Student: Which surface of the target does the binder cover?

Tutor: The target is small ubiquitin-related modifier (SUMO), and the nanobody covers a strand edge and the neighbouring helix. All structures and binding effects here are computed and would need testing by experiment.

Student: These are the sequences, numbered sequentially rather than by an antibody scheme.

Target: MSNVYILHSLISPFFTLLLLFQEGVKTENDHINLKVAGQDGSVVQFKIKRHTPLSKLMKAYCERQGLSIRQIRFRFDGQPINETDTPAQLEMEDEDTIDVFQQQTGGFC

Starting nanobody: QVQLVESGGGLVQAGGSLRLSCAASGITWSNAEMGWYRQAPGKERELVAGIYFATDIEYYADSVKGRFTISRDNAKNTVYLQMNSLKPEDTAVYYCAADEEHYSKYKYWGQGTQVTVSS

Structure prediction before any mutation:
């Protein structure tokens, strides 16, 4: 239990204040930052709640990019994202990437 | 009628910060979307950041990730863009935009506010 104190004593006061500020953002954090990467090399950053269905993010992406959701596919770690999946259910971590494929034959050719 | 008024632009040295405000009136907030675009001379208008009010989803251009933060104050009907670690490349006219009924294209636009970042 006390071993953690030794590591903390090596941190300068400024780093301690910065870590507390970062921990205030991280403690019980229900939000996650996700990248959505297009095949053209574009990336859009999203910040959403960990329990928000990813279908909401996919719809927002299509609306921002002017794309039809019927013409593209979304994958995480190579797996299709289902309508009801959430970042929490897929165990996504902060700064994870969702890949977008604009071809209807992406996985089937 | 929806009206959007931007403020907070100005001249700042590289590495500095600015906070833009967009005061909105006449908008129905439950399904609203508001965002920030910017346009440098001779360039096309580009996305900076936005927020969906129904879901609290925020989105950011990759070029501003980690430096810019969008937020809102529902009591004041105002959306903010906190811009930190500004670079000369961020120099542009920044426009607030909003939509109540259409997510594919912003319907309402402000007049723009100039941000100039000197090196």
């Amino acid at each position: 239990m006390s071993n953690v104190y030794i590591l903390h004593s090596l941190i300068s006061p400024f780093f301690t204040l910065l870590l507390l500020f970062q921990e205030g953002v991280k403690t019980e954090n229900d939000h996650i930052n996700l990248k959505v990467a297009g095949q053209d090399g574009s990336v859009v950053q999203f910040k959403i709640k960990r329990h928000t269905p990813l279908s909401k993010l996919m719809k927002a992406y299509c609306e921002r990019q002017g794309l039809s959701i019927r013409q593209i596919r979304f994958r995480f770690d190579g797996q299709p994202i289902n309508e009801t999946d959430t970042p929490a259910q897929l165990e996504m971590e902060d700064e994870d990437t969702i890949d977008v494929f604009q071809q209807q034959t992406g996985g089937f050719c | 009628q929806v009206q959007l008024v931007e403020s907070g632009g100005g001249l700042v040295q590289a590495g500095g910060s600015l906070r833009l405000s967009c005061a909105a009136s006449g908008i129905t907030w439950s399904n609203a979307e508001m965002g920030w675009y910017r346009q440098a001379p001779g360039k096309e208008r580009e996305l900076v950041a936005g927020i969906y009010f129904a879901t609290d989803i925020e989105y950011y251009a990759d070029s501003v990730k980690g430096r810019f933060t969008i937020s809102r104050d529902n009591a004041k009907n105002t959306v903010y863009l906190q811009m930190n670690s500004l670079k000369p490349e961020d120099t542009a006219v920044y426009y607030c935009a909003a939509d109540e009924e259409h997510y594919s294209k912003y319907k309402y636009w402000g007049q723009g506010t100039q941000v100039t970042v000197s090196s």

The starting nanobody is our reference, and swaps always refer to its chain. What about His102Gly with Tyr106Phe in CDR3?

Tutor: His102 has no steady contact, and Tyr106 grazes target Arg64. The modelled interface improves, so this mutant becomes the reference. Phe106 packs against Arg64, while the backbones of binder Ser104 and Lys105 hydrogen-bond to target Arg64 and Glu63. The loop probably sits better on the helix, though either swap could be responsible.

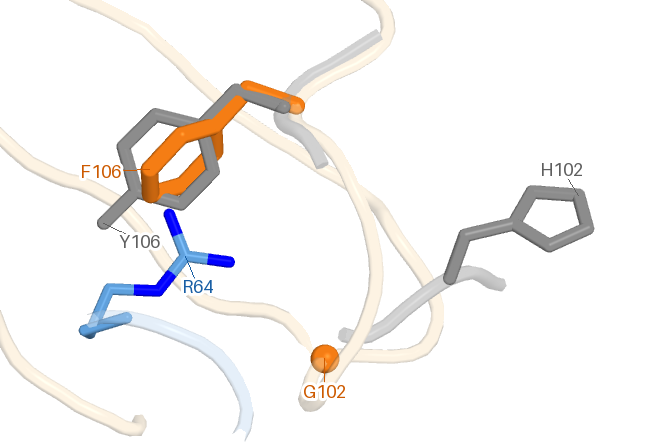
Tyr106Phe and His102Gly near target Arg64, with old side chains gray (overlaid on the new pose), new ones orange and target residues blue. Dashes in these pictures mark polar contacts in a single prediction; the discussion ignores those that don't recur across predictions.

Student: And Tyr103Asp with Phe106Tyr?

Tutor: Tyr103 rests on target Lys59 and Ala60, and Phe106 on Arg64. This mutant scores below the reference. Asp103 only brushes target Glu63, and Tyr106 loosens from Arg64, suggesting poorer helix coverage.

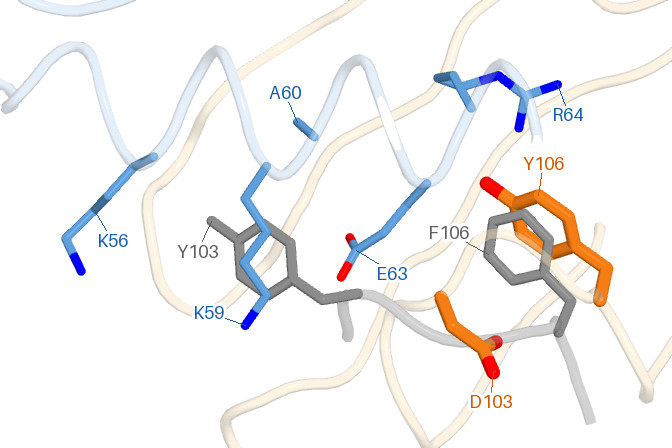
Tyr103Asp and Phe106Tyr beside target Lys59, Ala60, Glu63 and Arg64.

Student: What about Glu33Asp in CDR1, plus Asp56Leu, Glu58Gly and Tyr59Ser in CDR2?

Tutor: Glu33 forms a salt bridge with target Arg64, and Asp56 skims Lys47 and Lys49. Glu58 pairs backbones with Lys47, while Tyr59 lies against Phe46 and Arg64. The modelled interface deteriorates sharply. No reliable pose emerges, perhaps because shorter side chains abandon several contacts at once.

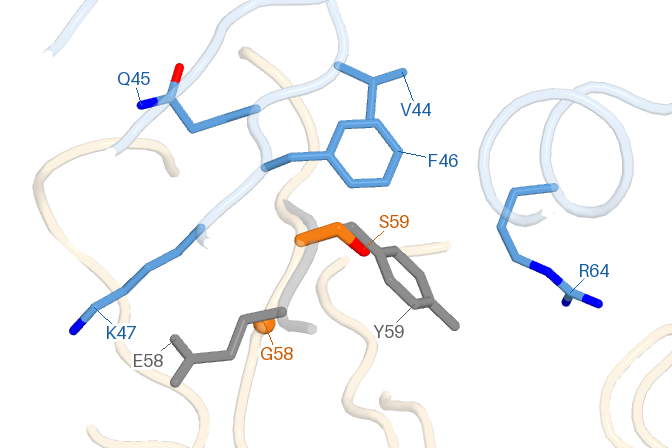
Tyr59Ser and Glu58Gly, overlaid on the reference pose, near target Phe46, Lys47 and Arg64.

Student: Take Glu33Pro, Tyr59Lys, Tyr103Met and Ser104Asp.

Tutor: Glu33, Tyr59 and Ser104 all meet target Arg64, and Tyr103 covers Lys59 and Ala60. The mutant is far less likely to bind, by the model. Its placement is uncertain, but replacing an acid and adding a lysine near that arginine could be unfavorable.

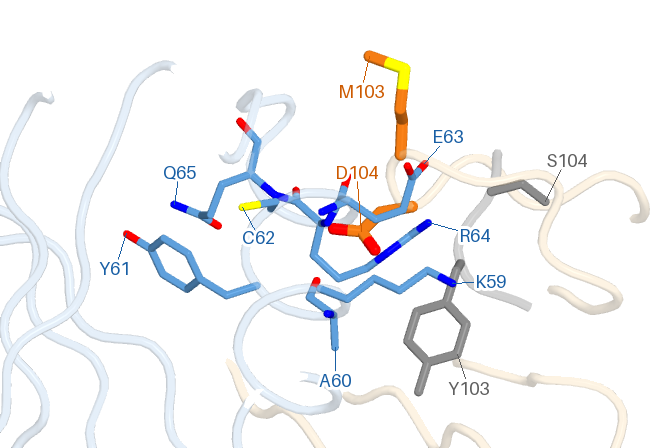
Tyr103Met and Ser104Asp, overlaid on the reference pose, near target Lys59, Ala60 and Arg64.

Student: How do Asp56Phe and Tyr103Leu fare?

Tutor: Asp56 lightly touches target Lys47 and Lys49, and Tyr103 sits on the helix. The mutant is inferior by the score. Phe56 packs against Lys49, but Leu103 merely grazes target Glu63. Two CDR3 backbone hydrogen bonds disappear, which may outweigh the gain.

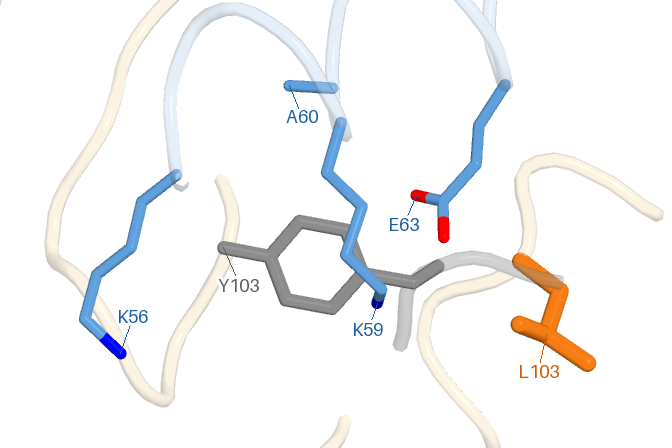
Tyr103Leu beside target Lys59, Ala60 and Glu63.

Student: And Thr55Asp in CDR2?

Tutor: Thr55 hardly reaches target Lys56. The swap is predicted to be advantageous and joins the reference. Asp55 packs against that lysine and forms a salt bridge, so complementary charge is the likely reason. Binder Asp56 also gains a hydrogen bond to target His31 and packing on Lys49.

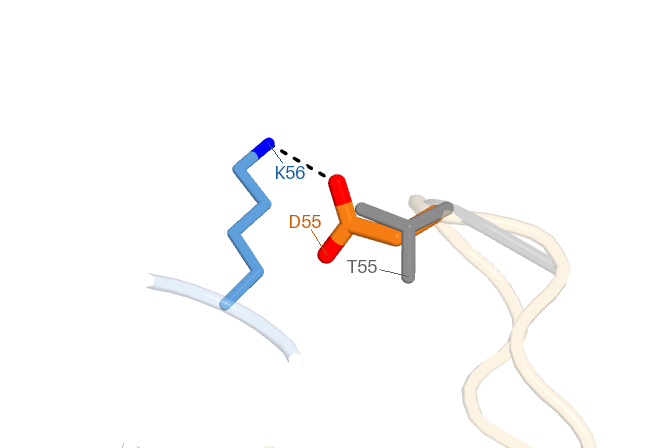
Thr55Asp beside target Lys56.

Student: What about Lys105Glu?

Tutor: Lys105 hydrogen-bonds through its backbone to target Glu63. The swap is predicted to be tolerated, scoring about level, and the reference stays. Glu105 keeps that bond, presumably because it does not depend on the side chain's charge.

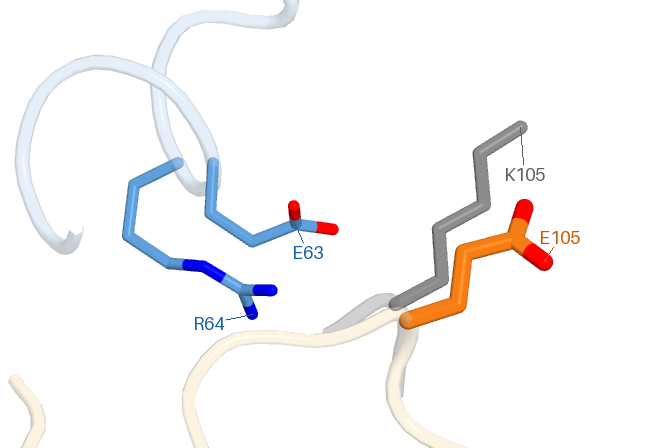
Lys105Glu near target Glu63 and Arg64.

Student: And Glu101Tyr in CDR3?

Tutor: Glu101 has no lasting target contact. The mutant scores below the reference. Tyr101 makes none either, but binder Tyr103 loses its packing on target Lys56 and Ala60, so the effect may be indirect.

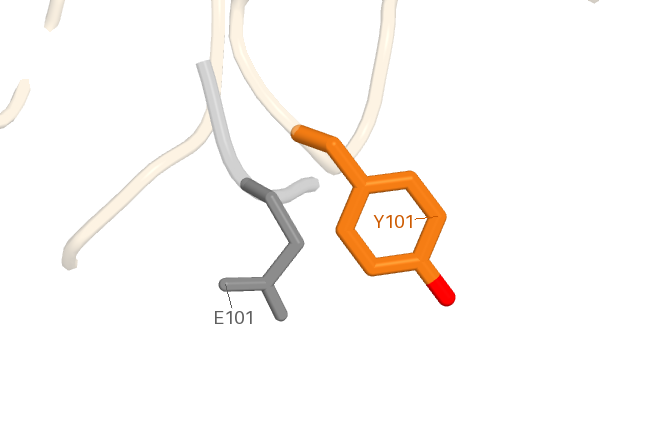
Glu101Tyr, with no target residue close enough to draw.

Student: Consider Asp56Glu, Glu58Arg, Ser104Arg and Phe106Tyr.

Tutor: Asp56 meets target His31 and Lys49, Glu58 pairs with Lys47, and Ser104 and Phe106 contact Arg64. The modelled interface deteriorates. Backbone bonds and Arg64 packing persist, but Glu56 trades the His31 bond for a Lys49 salt bridge. Arg58 puts positive charge beside Lys47, a plausible cost.

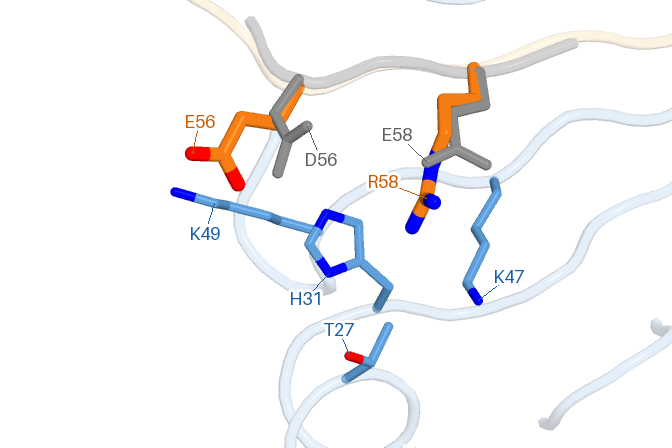
Asp56Glu and Glu58Arg near target His31, Lys47 and Lys49.

Student: What of Glu33Thr, Ser104Pro, Lys105Glu and Lys107Glu?

Tutor: Glu33 and Ser104 hold target Arg64, Lys105 bonds to Glu63, and Lys107 has no steady partner. The combination is predicted to be severely damaging, with no dependable pose. Threonine cannot form the salt bridge, and proline may distort the loop. Lys105Glu, tolerated alone, is a less likely cause.

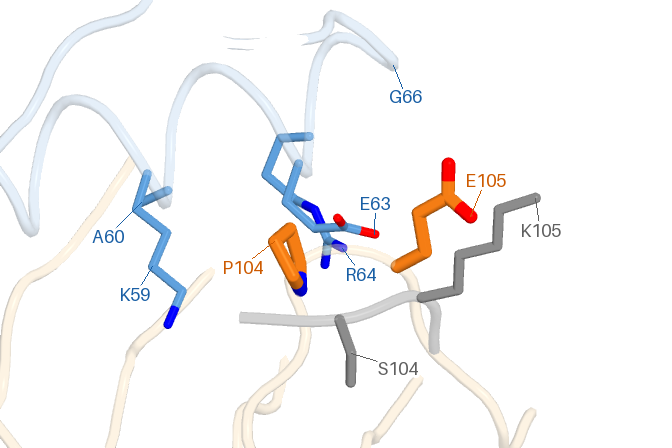
Ser104Pro and Lys105Glu, overlaid on the reference pose, near target Glu63 and Arg64.

Student: And Tyr103Ser alone?

Tutor: Tyr103 now spans target Lys56, Lys59 and Ala60. The score is essentially unchanged, so the reference stays. Ser103 makes a backbone hydrogen bond to target Arg64, and binder Tyr52 bonds to Glu63. These may offset the lost packing, so the ring appears replaceable.

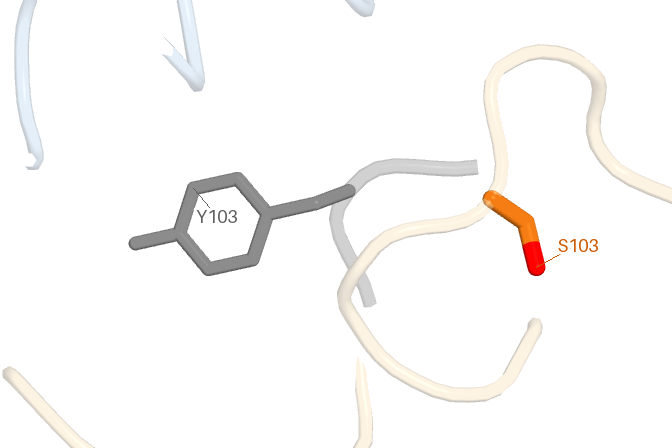
Tyr103Ser, with the old binder overlaid on the new pose and no target residue close enough to draw.

Student: How about Glu33Trp, Tyr52His, Tyr59Phe and Phe106Gly?

Tutor: Tyr52, in CDR2, rests on target Ala60. The other three surround Arg64, with Tyr59 also touching Phe46. This mutant scores far below the reference and has no trustworthy pose. Losing both a charge partner and a ring around Arg64 could explain that.

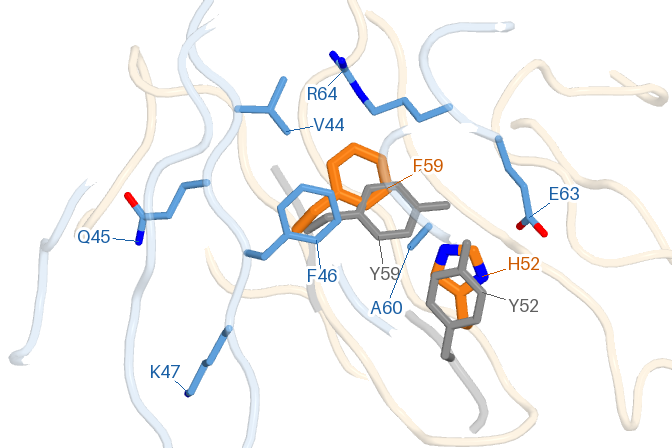
Tyr59Phe and Tyr52His near target Phe46, Ala60 and Arg64.

Student: Take Tyr52Ile, Phe53Ile, Glu101Tyr and Ser104Gly.

Tutor: Tyr52 contacts target Ala60 and Ser104's backbone bonds to Arg64, while Phe53 and Glu101 lack steady partners. The mutant is superior by the score, and all four swaps enter the reference. Ile52 just brushes Ala60, Gly104 keeps the bond, and Ile53 and Tyr101 make no steady contact. These contacts do not explain the gain, especially as Glu101Tyr alone is unfavorable.

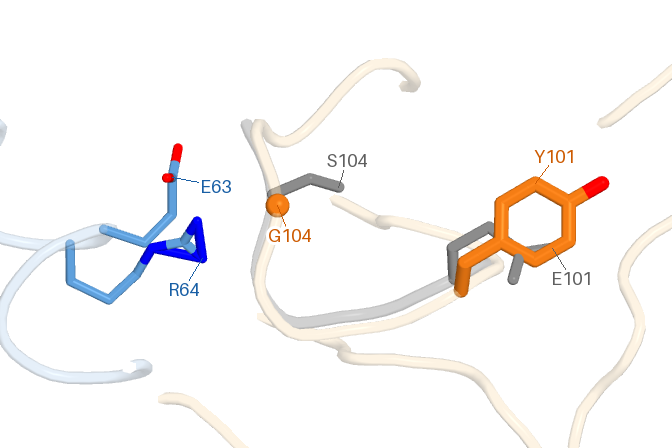
Ser104Gly and Glu101Tyr, shown with target Glu63 and Arg64.

Student: And Asp55Ser, Glu58Lys, Tyr59Pro and Gly104Asn?

Tutor: Asp55 bridges to target Lys56, Glu58 pairs with Lys47, Tyr59 covers Phe46 and Arg64, and Gly104 bonds to Arg64. By the model, binding becomes much less likely, and the pose is unresolved. Proline may disrupt the strand pairing, and removing two acids probably suits this lysine-rich surface poorly.

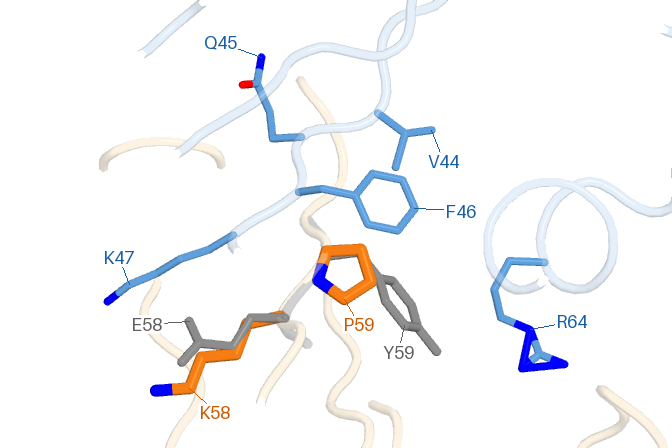
Tyr59Pro and Glu58Lys, overlaid on the reference pose, near target Phe46, Lys47 and Arg64.

Student: What about Ile52Tyr, Asp55Trp, Ile57Ala and Lys105Asp?

Tutor: Ile52 skims target Ala60, Asp55 bridges to Lys56, and Lys105 bonds to Glu63. Ile57, in CDR2, nestles among target Phe46, Ile48 and Lys56. The mutant is far inferior by the score. Tyr52 and Trp55 add packing, but the salt bridge and Glu63 bond vanish, and Ala57 reaches only Ile48. Extra bulk nearby apparently cannot make up for those losses.

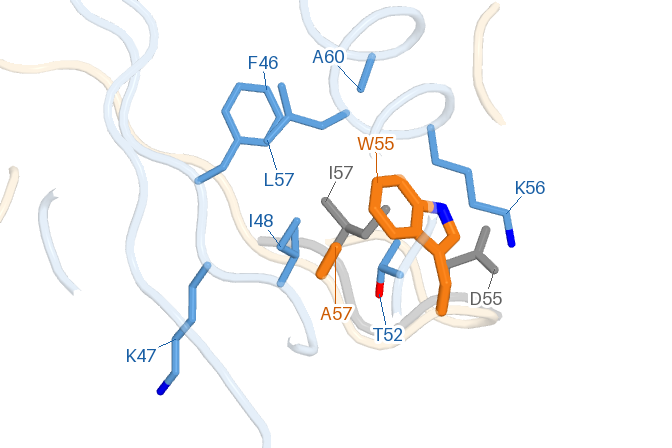
Asp55Trp and Ile57Ala near target Phe46, Ile48, Thr52 and Lys56.

Student: And Asp56Glu with Phe106Asp?

Tutor: Asp56 contacts target His31 and Lys49, and Phe106 lies against Arg64. The modelled interface deteriorates greatly. Glu56 again exchanges the His31 bond for a Lys49 salt bridge. Asp106 has no steady contact, and binder Tyr103 loses its helix packing. Arg64 seems to favor a ring here over an acid, though neither swap is isolated.

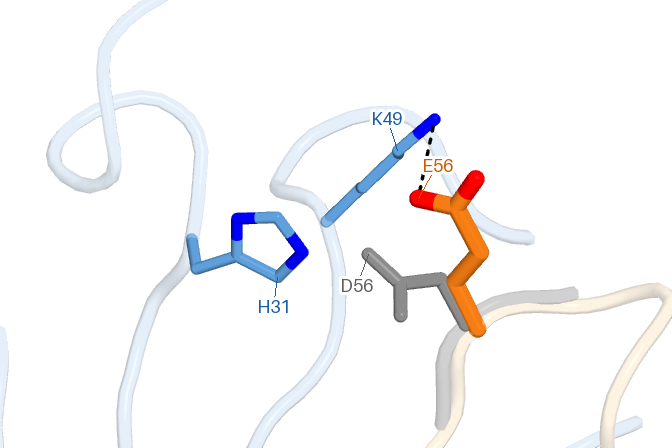
Asp56Glu beside target His31 and Lys49.

Student: Which design is best overall?

Tutor: The current reference, carrying Tyr52Ile, Phe53Ile, Thr55Asp, Glu101Tyr, His102Gly, Ser104Gly and Tyr106Phe. It scores far above the start, with a confidently predicted interface.

Final nanobody: QVQLVESGGGLVQAGGSLRLSCAASGITWSNAEMGWYRQAPGKERELVAGIIIADDIEYYADSVKGRFTISRDNAKNTVYLQMNSLKPEDTAVYYCAADEYGYGKFKYWGQGTQVTVSS

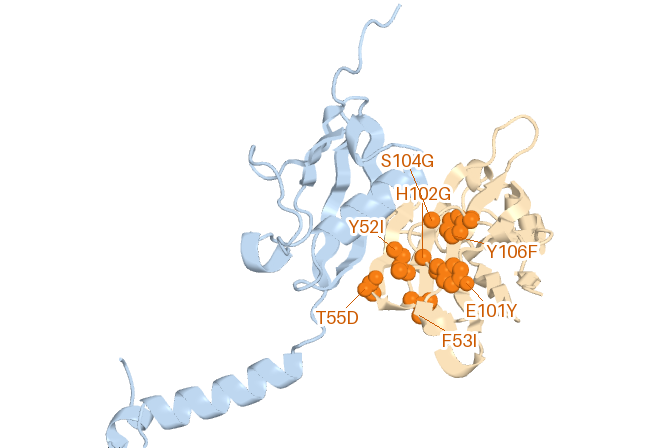
The final complex, with the target pale blue, the binder pale orange and changed side chains as orange spheres.

Student: So what does this target want from a binder?

Tutor: The predictions favor backbone pairing from binder Glu58 and Tyr60 to target Lys47 and Gln45, with hydrophobic Ile57 and aromatic Tyr59 covering target Phe46. They favor an acid at binder position 55 facing target Lys56, the only improvement traced to a single swap, and Asp56 reaching target His31. Target Arg64 is best served by binder Glu33's charge, the rings of Tyr59 and Phe106, and Gly104's backbone. Binder positions 103 and 105 allow some variation.

The predictions disfavor positive charge at binder position 58, prolines at the interface, shrinking Ile57 and stripping away Arg64's partners. Those warnings come from combined swaps, so each individual cost remains uncertain.